# Side-chain changes in a minibinder for proteasome assembly chaperone 3

The target was proteasome assembly chaperone 3 from a Candidatus Bathyarchaeota archaeon, possibly one domain of it: MSFLERTQEYKGVLFHLRLLTLENAVIAFFYEGEMKLGTLAVSMPMSVEESVSRSSVLLGGRYMVASRILSERLSAHYRKMSLVSFHSTHPEAEALRIYTGILNDLIQSSN

The starting design was a minibinder of 89 residues: SQKEKEEAAIKELKKEVKKYVTLMADPGLSKAARTKGAEGLIDAIVELVLVIFPKAGITDADVKKMKDNASKFFGKYIDAQVAKVAANS

A model of the two together, with the target as the first chain:
Amino acid sequence: MSFLERTQEYKGVLFHLRLLTLENAVIAFFYEGEMKLGTLAVSMPMSVEESVSRSSVLLGGRYMVASRILSERLSAHYRKMSLVSFHSTHPEAEALRIYTGILNDLIQSSN
Amino acid sequence: SQKEKEEAAIKELKKEVKKYVTLMADPGLSKAARTKGAEGLIDAIVELVLVIFPKAGITDADVKKMKDNASKFFGKYIDAQVAKVAANS
Repeated sequence: MSFLERTQEYKGVLFHLRLLTLENAVIAFFYEGEMKLGTLAVSMPMSVEESVSRSSVLLGGRYMVASRILSERLSAHYRKMSLVSFHSTHPEAEALRIYTGILNDLIQSSN
Repeated sequence: SQKEKEEAAIKELKKEVKKYVTLMADPGLSKAARTKGAEGLIDAIVELVLVIFPKAGITDADVKKMKDNASKFFGKYIDAQVAKVAANS
């Protein structure tokens, strides 16, 4: 069993995604340059009710919103619990936009 | 080999994920048992992370934080699931 991998260059920096799909979960590592651990977020595929969040940050301080957004998107698409590692040295909105593009490309090519 | 270590960690994670998804669907199990299941899931995740990222620098305090955060998150999620099932019965 191996990861699916995608890489995109942006302004001289390599942005990576490594994706592992299990029977009941999807796990994605988003990182720049060499493989590094970032902010860890988890998501369930659906909200049970409005007052209970479908996602949460398990570890890390930066990129909390972006990591939750990607974990929620992954969880909803695959209809599985998701785990996301989000690493970046760029502004949160910029990193999120780049990684979202890579994820969309990987999803389209996997279908 | 590194590939063998990754495969072993992934196998353990598959087991813990399946176990925990099953626990979340069973309204008959205690909240404490479901919390312990979440901690087992975190242990499997940490094992995989350390195999992939040997220099990740995850401390015992980090693991405790992950377990505390996971227990709170999954606990609230499971409580909501149980309440939803009860309301629909």

The site was a largely hydrophobic surface of strands and adjoining loops. Binder helix 1 lay along target residues Leu20 to Ile27, helix 2 and the following loop met target Phe29, Met35, Leu37 and Leu83, and helix 3 ran from target Leu59 past Met44 to Val48. All structures and binding effects described here were predicted by computation, and none was measured. Each candidate was made from, and compared with, the best design so far, called the current lead.

## Helix 3 and its neighbours

The first candidate carried tyrosine in place of Phe53 and leucine in place of Phe73, and the modelled interface deteriorated sharply. In the binder's loop, Phe53 had touched target Phe29, Met35, Lys36 and Leu37, whereas tyrosine kept only Met35. On helix 3, the smaller leucine retained target Ser55 and Ser56 but lost Val42, Met44 and Arg54. Both positions gave up nonpolar contact, so either could have been responsible.

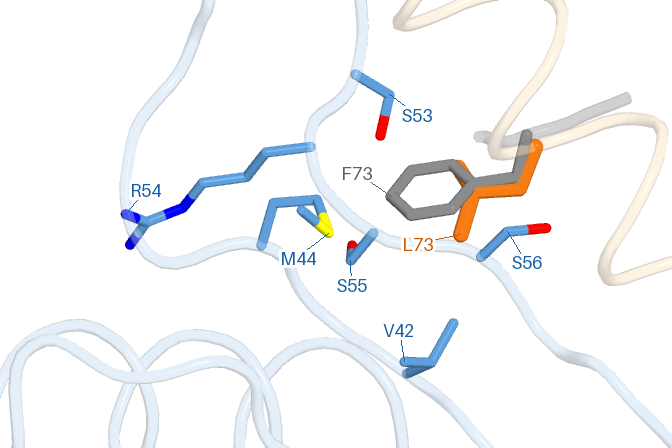
Leucine (orange) in place of binder Phe73 (gray), with target residues including Val42, Met44, Ser55 and Ser56 in blue. The close-ups each come from a single predicted structure, whose polar contacts are dashed; the text counts only contacts that most of the models share.

Asparagine in place of Ile10, with leucine in place of Ala80, also gave a large predicted loss. Ile10 had rested against target Leu20, which the polar asparagine only grazed. Leucine, despite its bulk, reached nothing new, keeping target Val48 and Val52 and losing Glu49. A salt bridge appeared between binder Lys18 and target Glu23 but evidently did not compensate.

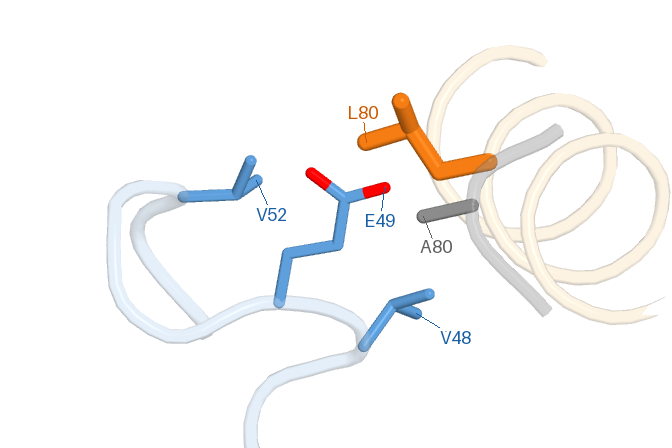
Leucine in place of binder Ala80, beside target Val48, Glu49 and Val52.

With methionine in place of both Leu41 and Gln81, predicted binding was essentially unchanged. At binder position 41, a marginal contact with target Met81 became a steady one, while at binder position 81 the new side chain met target Val48 just as glutamine had. The pair appeared to be tolerated but was not kept.

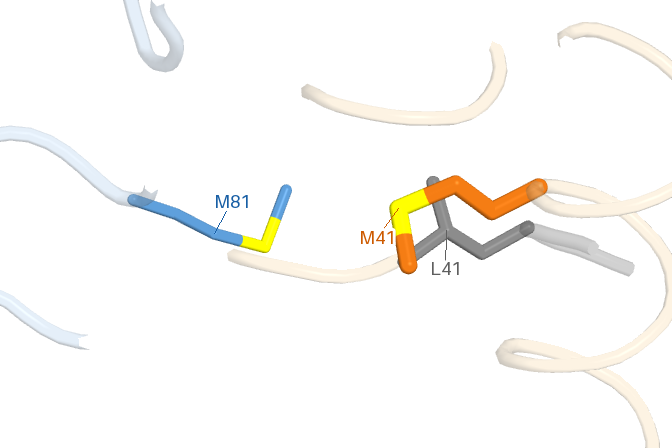
Methionine in place of binder Leu41, near target Met81.

Aspartate in place of Lys76 and arginine in place of Lys84 likewise left the modelled interface about level. Position 76 only brushed target Val52 with either charge, and arginine loosened the lysine's contact with target Val48. These peripheral side chains probably contributed little.

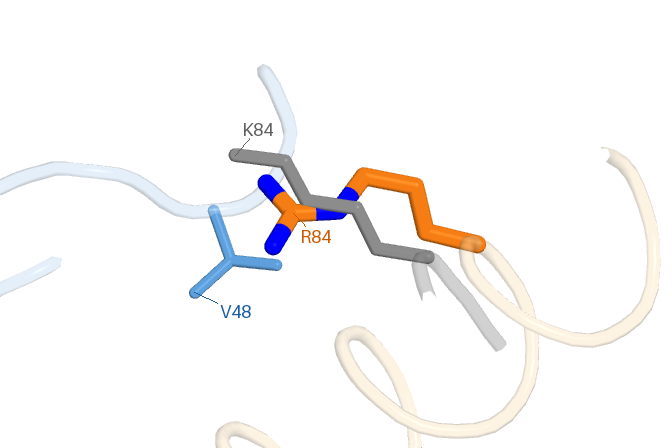
Arginine in place of binder Lys84, near target Val48.

A candidate with arginine in place of Tyr77 and phenylalanine in place of Ala80 was predicted to bind more weakly. Arginine preserved the tyrosine's contact with target Met44 and its hydrogen bond to the Met46 backbone, and phenylalanine had the same partners as alanine. Target Val48, however, lost contact with binder positions 77, 81 and 84, suggesting that the end of helix 3 sat less closely against this loop.

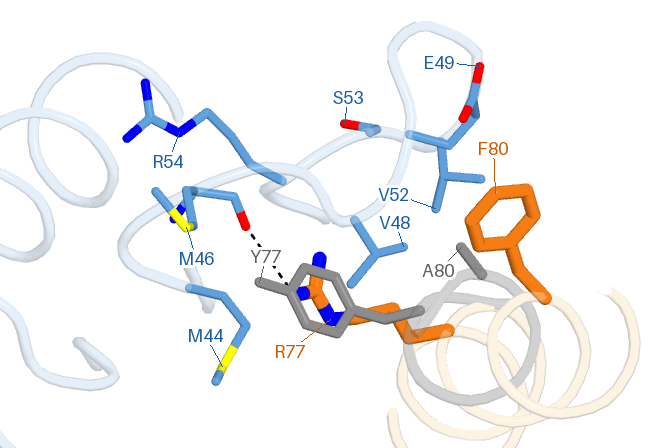
Arginine in place of binder Tyr77 and phenylalanine in place of Ala80, with target Met44, Met46, Val48, Glu49 and Val52.

Leucine in place of Met66 and aspartate in place of Ala80 brought a predicted loss. Leucine added target Leu58 to the methionine's partners, Leu40 and Leu59. Aspartate lost target Glu49 and put a negative charge beside Val48 and Val52. Burying a carboxylate near an acidic residue was a plausible cost, although the change was not tested alone.

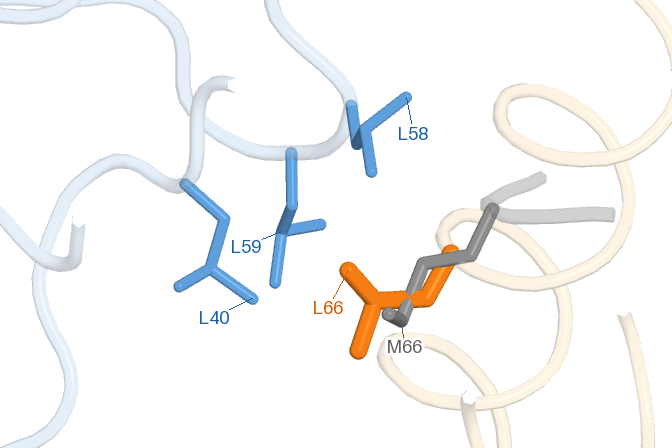
Leucine in place of binder Met66, among target Leu40, Leu58 and Leu59.

When glycine stood in place of Leu41 and arginine in place of Phe74, the modelled interface deteriorated greatly. Both original side chains had reached target Met81, the leucine only faintly. Glycine made no stable contact, and arginine merely skimmed target Met44. Nonpolar cover around target Met81 was thus removed, and glycine may also have destabilised helix 2.

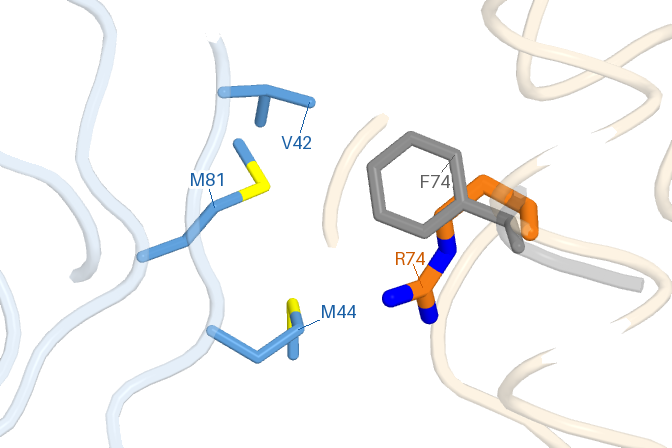
Arginine in place of binder Phe74, with target Val42, Met44 and Met81.

Glutamine in place of Phe53, combined with leucine in place of Met66, made no appreciable difference to predicted binding. Glutamine gave up target Phe29 and Met35 but stayed against Lys36 and hydrogen-bonded to the Leu37 backbone. Leucine exchanged target Leu40 for Leu58, and binder Lys18 formed a salt bridge with target Glu23. The new polar interactions may have offset the lost packing. The starting design remained the current lead.

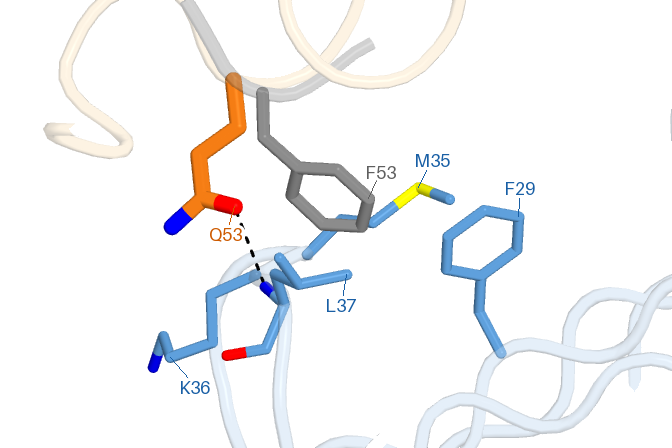
Glutamine in place of binder Phe53, beside target Phe29, Met35, Lys36 and Leu37.

## Helix 1 and the target loop around Asn24

Alanine in place of Leu13 and proline in place of Leu41 produced a predicted loss. Leu13 had lain against target Leu22 and Ile27, but alanine scarcely reached Leu22. Proline had no steady partner and may have distorted helix 2: binder Ile45 and Ile52 lost target Leu83 and Phe3, respectively, although new contacts formed with target Leu37 and Leu40.

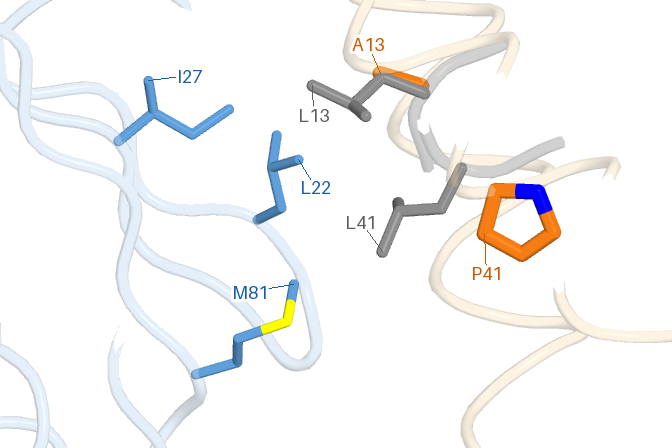
Alanine in place of binder Leu13 and proline in place of Leu41, with target Leu22, Ile27 and Met81.

With tryptophan in place of Lys14 and asparagine in place of Lys18, the modelled interface improved. Lys14 had leaned on target Leu22, while Lys18 had hardly engaged the loop. Tryptophan hydrogen-bonded to target Glu23, lay against Asn24 and bonded to it through the binder backbone, and the new asparagine also hydrogen-bonded to Asn24. Satisfying the loop's polar groups probably helped, and both changes passed into the current lead.

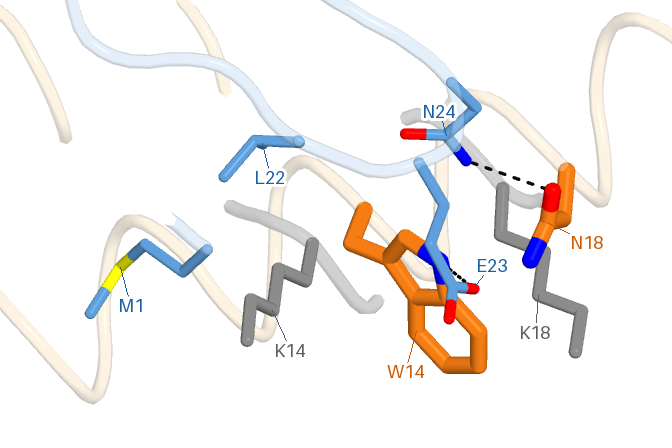
Tryptophan in place of binder Lys14 and asparagine in place of Lys18, with target Met1, Leu22, Glu23 and Asn24.

The next candidate, with threonine in place of Val17 and aspartate in place of Lys55, was predicted to bind far more weakly. In the current lead, Val17 touched target Asn24 and Met81, but the more polar threonine kept only Asn24. Position 55 had no steady partner before or after, yet nearby binder Val49 and Ala56 lost target Leu40 and Leu37, respectively. The charge reversal may have disturbed the binder's loop, though the contacts only partly explained so large an effect.

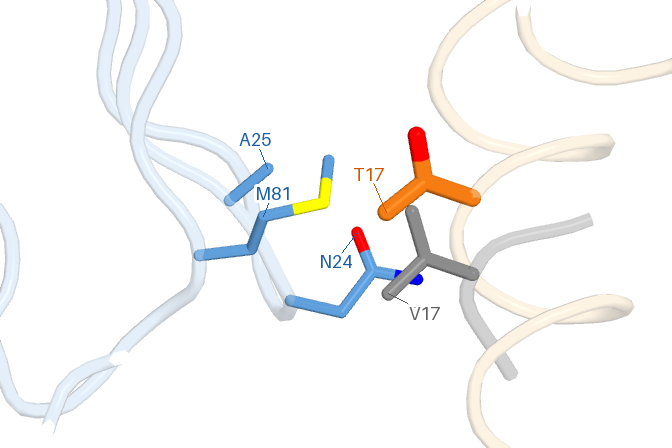
Threonine in place of binder Val17, with target Asn24, Ala25 and Met81.

## The central strands and their flanking loops

Phenylalanine in place of Leu48 and tyrosine in place of Phe53 made the modelled interface deteriorate. Leu48 had only grazed target Ile27 and Leu83, and the new phenylalanine settled against Phe29. Tyrosine again kept only target Met35, losing Phe29, Lys36 and Leu37. The recurrence suggested that its hydroxyl kept the ring from sitting as Phe53 had.

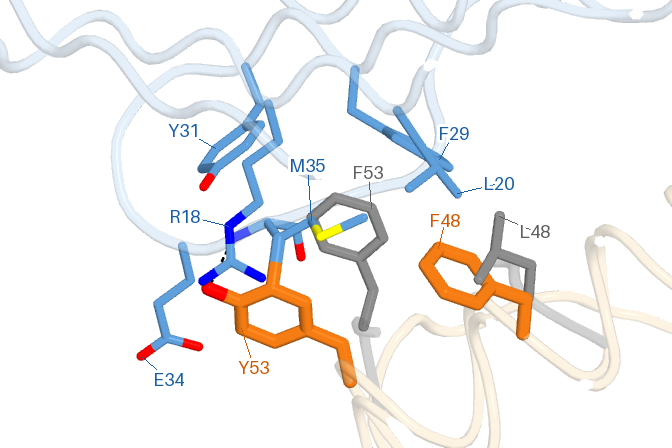
Tyrosine in place of binder Phe53 and phenylalanine in place of Leu48, with the old binder laid onto the new pose near target Leu20, Phe29, Tyr31 and Met35.

Leucine in place of Ile45 and valine in place of Phe74 resulted in a large predicted loss. Position 45 switched from target Leu83 to Leu40, which binder Val49 no longer touched. Valine lost the ring's faint contacts with target Val42 and Met44. Both replacements of Phe74 had now accompanied large predicted losses, so the ring may have supported the binder's own fold, although neither was tested alone.

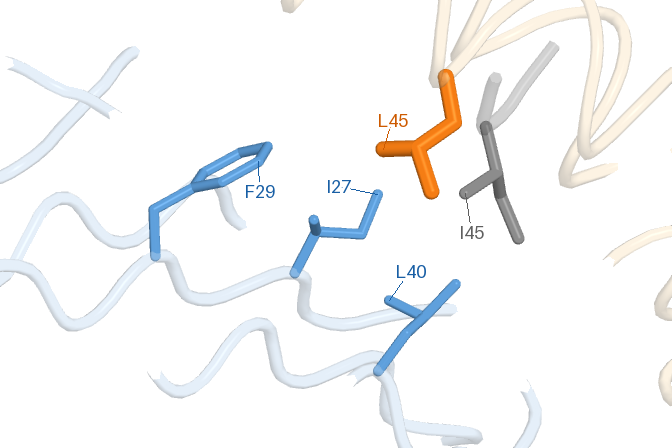
Leucine in place of binder Ile45, with the old binder laid onto the new pose near target Ile27, Phe29 and Leu40.

A candidate bearing methionine in place of Ile52 and isoleucine in place of Met66 was predicted to bind more tightly. In the current lead, Ile52 had touched only target Phe29, and Met66 only target Leu59. The flexible methionine added target Phe3 and Met35, while the branched isoleucine added Leu40 and Leu58. Broader hydrophobic contact was a likely cause, though leucine at position 66 had once reached the same partners without a predicted gain. Both changes were carried forward.

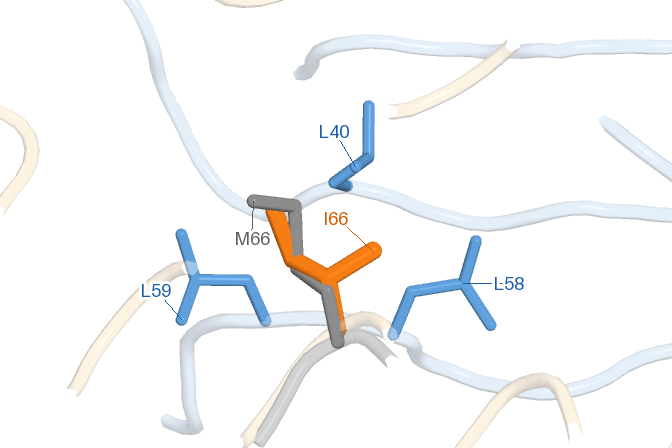
Isoleucine in place of binder Met66, among target Leu40, Leu58 and Leu59.

Asparagine in place of both Trp14 and Tyr77 yielded a predicted gain. Binder Asn14 kept the tryptophan's contact and backbone hydrogen bond with target Asn24, formed further bonds to that residue's backbone and side chain, and touched Leu22. A compact amide, able to donate and accept hydrogen bonds, seemed well suited to this loop. Binder Asn77 kept target Val48 but lost Met44 and the bond to the Met46 backbone, so the contacts pointed to position 14 without proving it responsible. This candidate became the current lead.

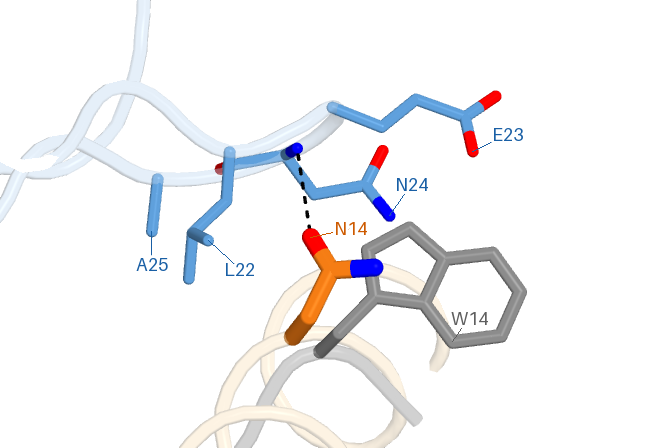
Asparagine in place of binder Trp14, beside target Leu22, Glu23, Asn24 and Ala25.

With tyrosine in place of Ile45 and valine in place of Ala70, the modelled interface deteriorated. Tyrosine kept target Leu83 and added Ile27, Phe29 and Leu40, and valine firmed up a faint contact with target Leu58. However, binder Ile10 lost target Leu22, and the backbone-mediated hydrogen bonds between binder Asn14 and target Asn24 disappeared. Extra bulk at the centre may have displaced helix 1, and the changes were not kept.

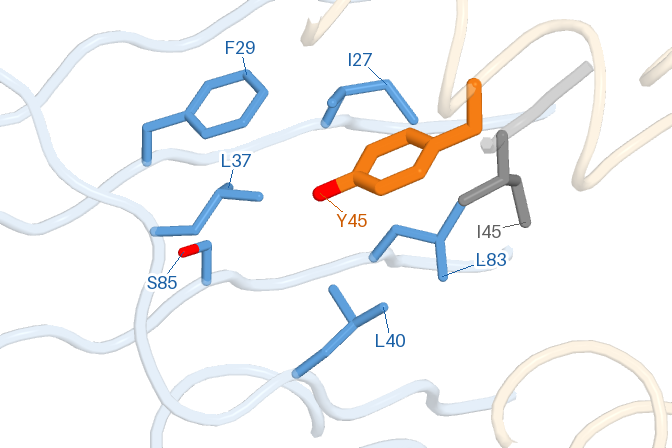
Tyrosine in place of binder Ile45, with the old binder laid onto the new pose near target Ile27, Phe29, Leu40 and Leu83.

## The interface as a whole

The best design differed from the start by Asn14, Asn18, Met52, Ile66 and Asn77. Its interface was modelled with confidence and was a large predicted gain over the original.

Its sequence was: SQKEKEEAAIKELNKEVNKYVTLMADPGLSKAARTKGAEGLIDAIVELVLVMFPKAGITDADVKKIKDNASKFFGKNIDAQVAKVAANS

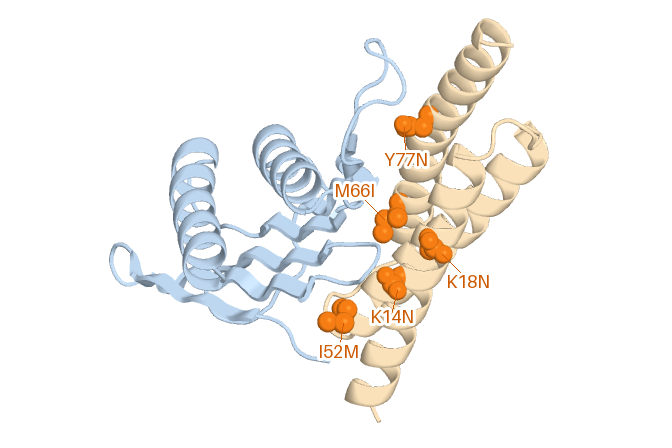
The final complex, with the target in pale blue, the binder in pale orange and the side chains that differ from the start as orange spheres.

Because changes came in pairs, the preferences of single positions remained inferences. The predictions favoured a hydrophobic centre, with binder Ile45 on target Leu83, Val49 on target Leu37 and Leu40, Met52 on target Phe29, and Ile66 among target Leu40, Leu58 and Leu59. Aromatic rings flanked it, with binder Phe53 against target Phe29 and the Met35 to Leu37 loop, and binder Phe73 across target Val42, Met44 and Arg54 to Ser56. Around target Asn24, they favoured small amides at binder positions 14 and 18, supported by nonpolar Ile10, Leu13 and Val17. Binder position 77 did not need a ring.

The predictions also favoured keeping binder Phe74 and a small Ala80. The binder changes to avoid, each seen only in candidates predicted to bind more weakly, were tyrosine at 53, leucine at 73, leucine or tyrosine at 45, glycine or proline at 41, bulk or charge at 80, and shorter or more polar side chains at 10, 13 and 17.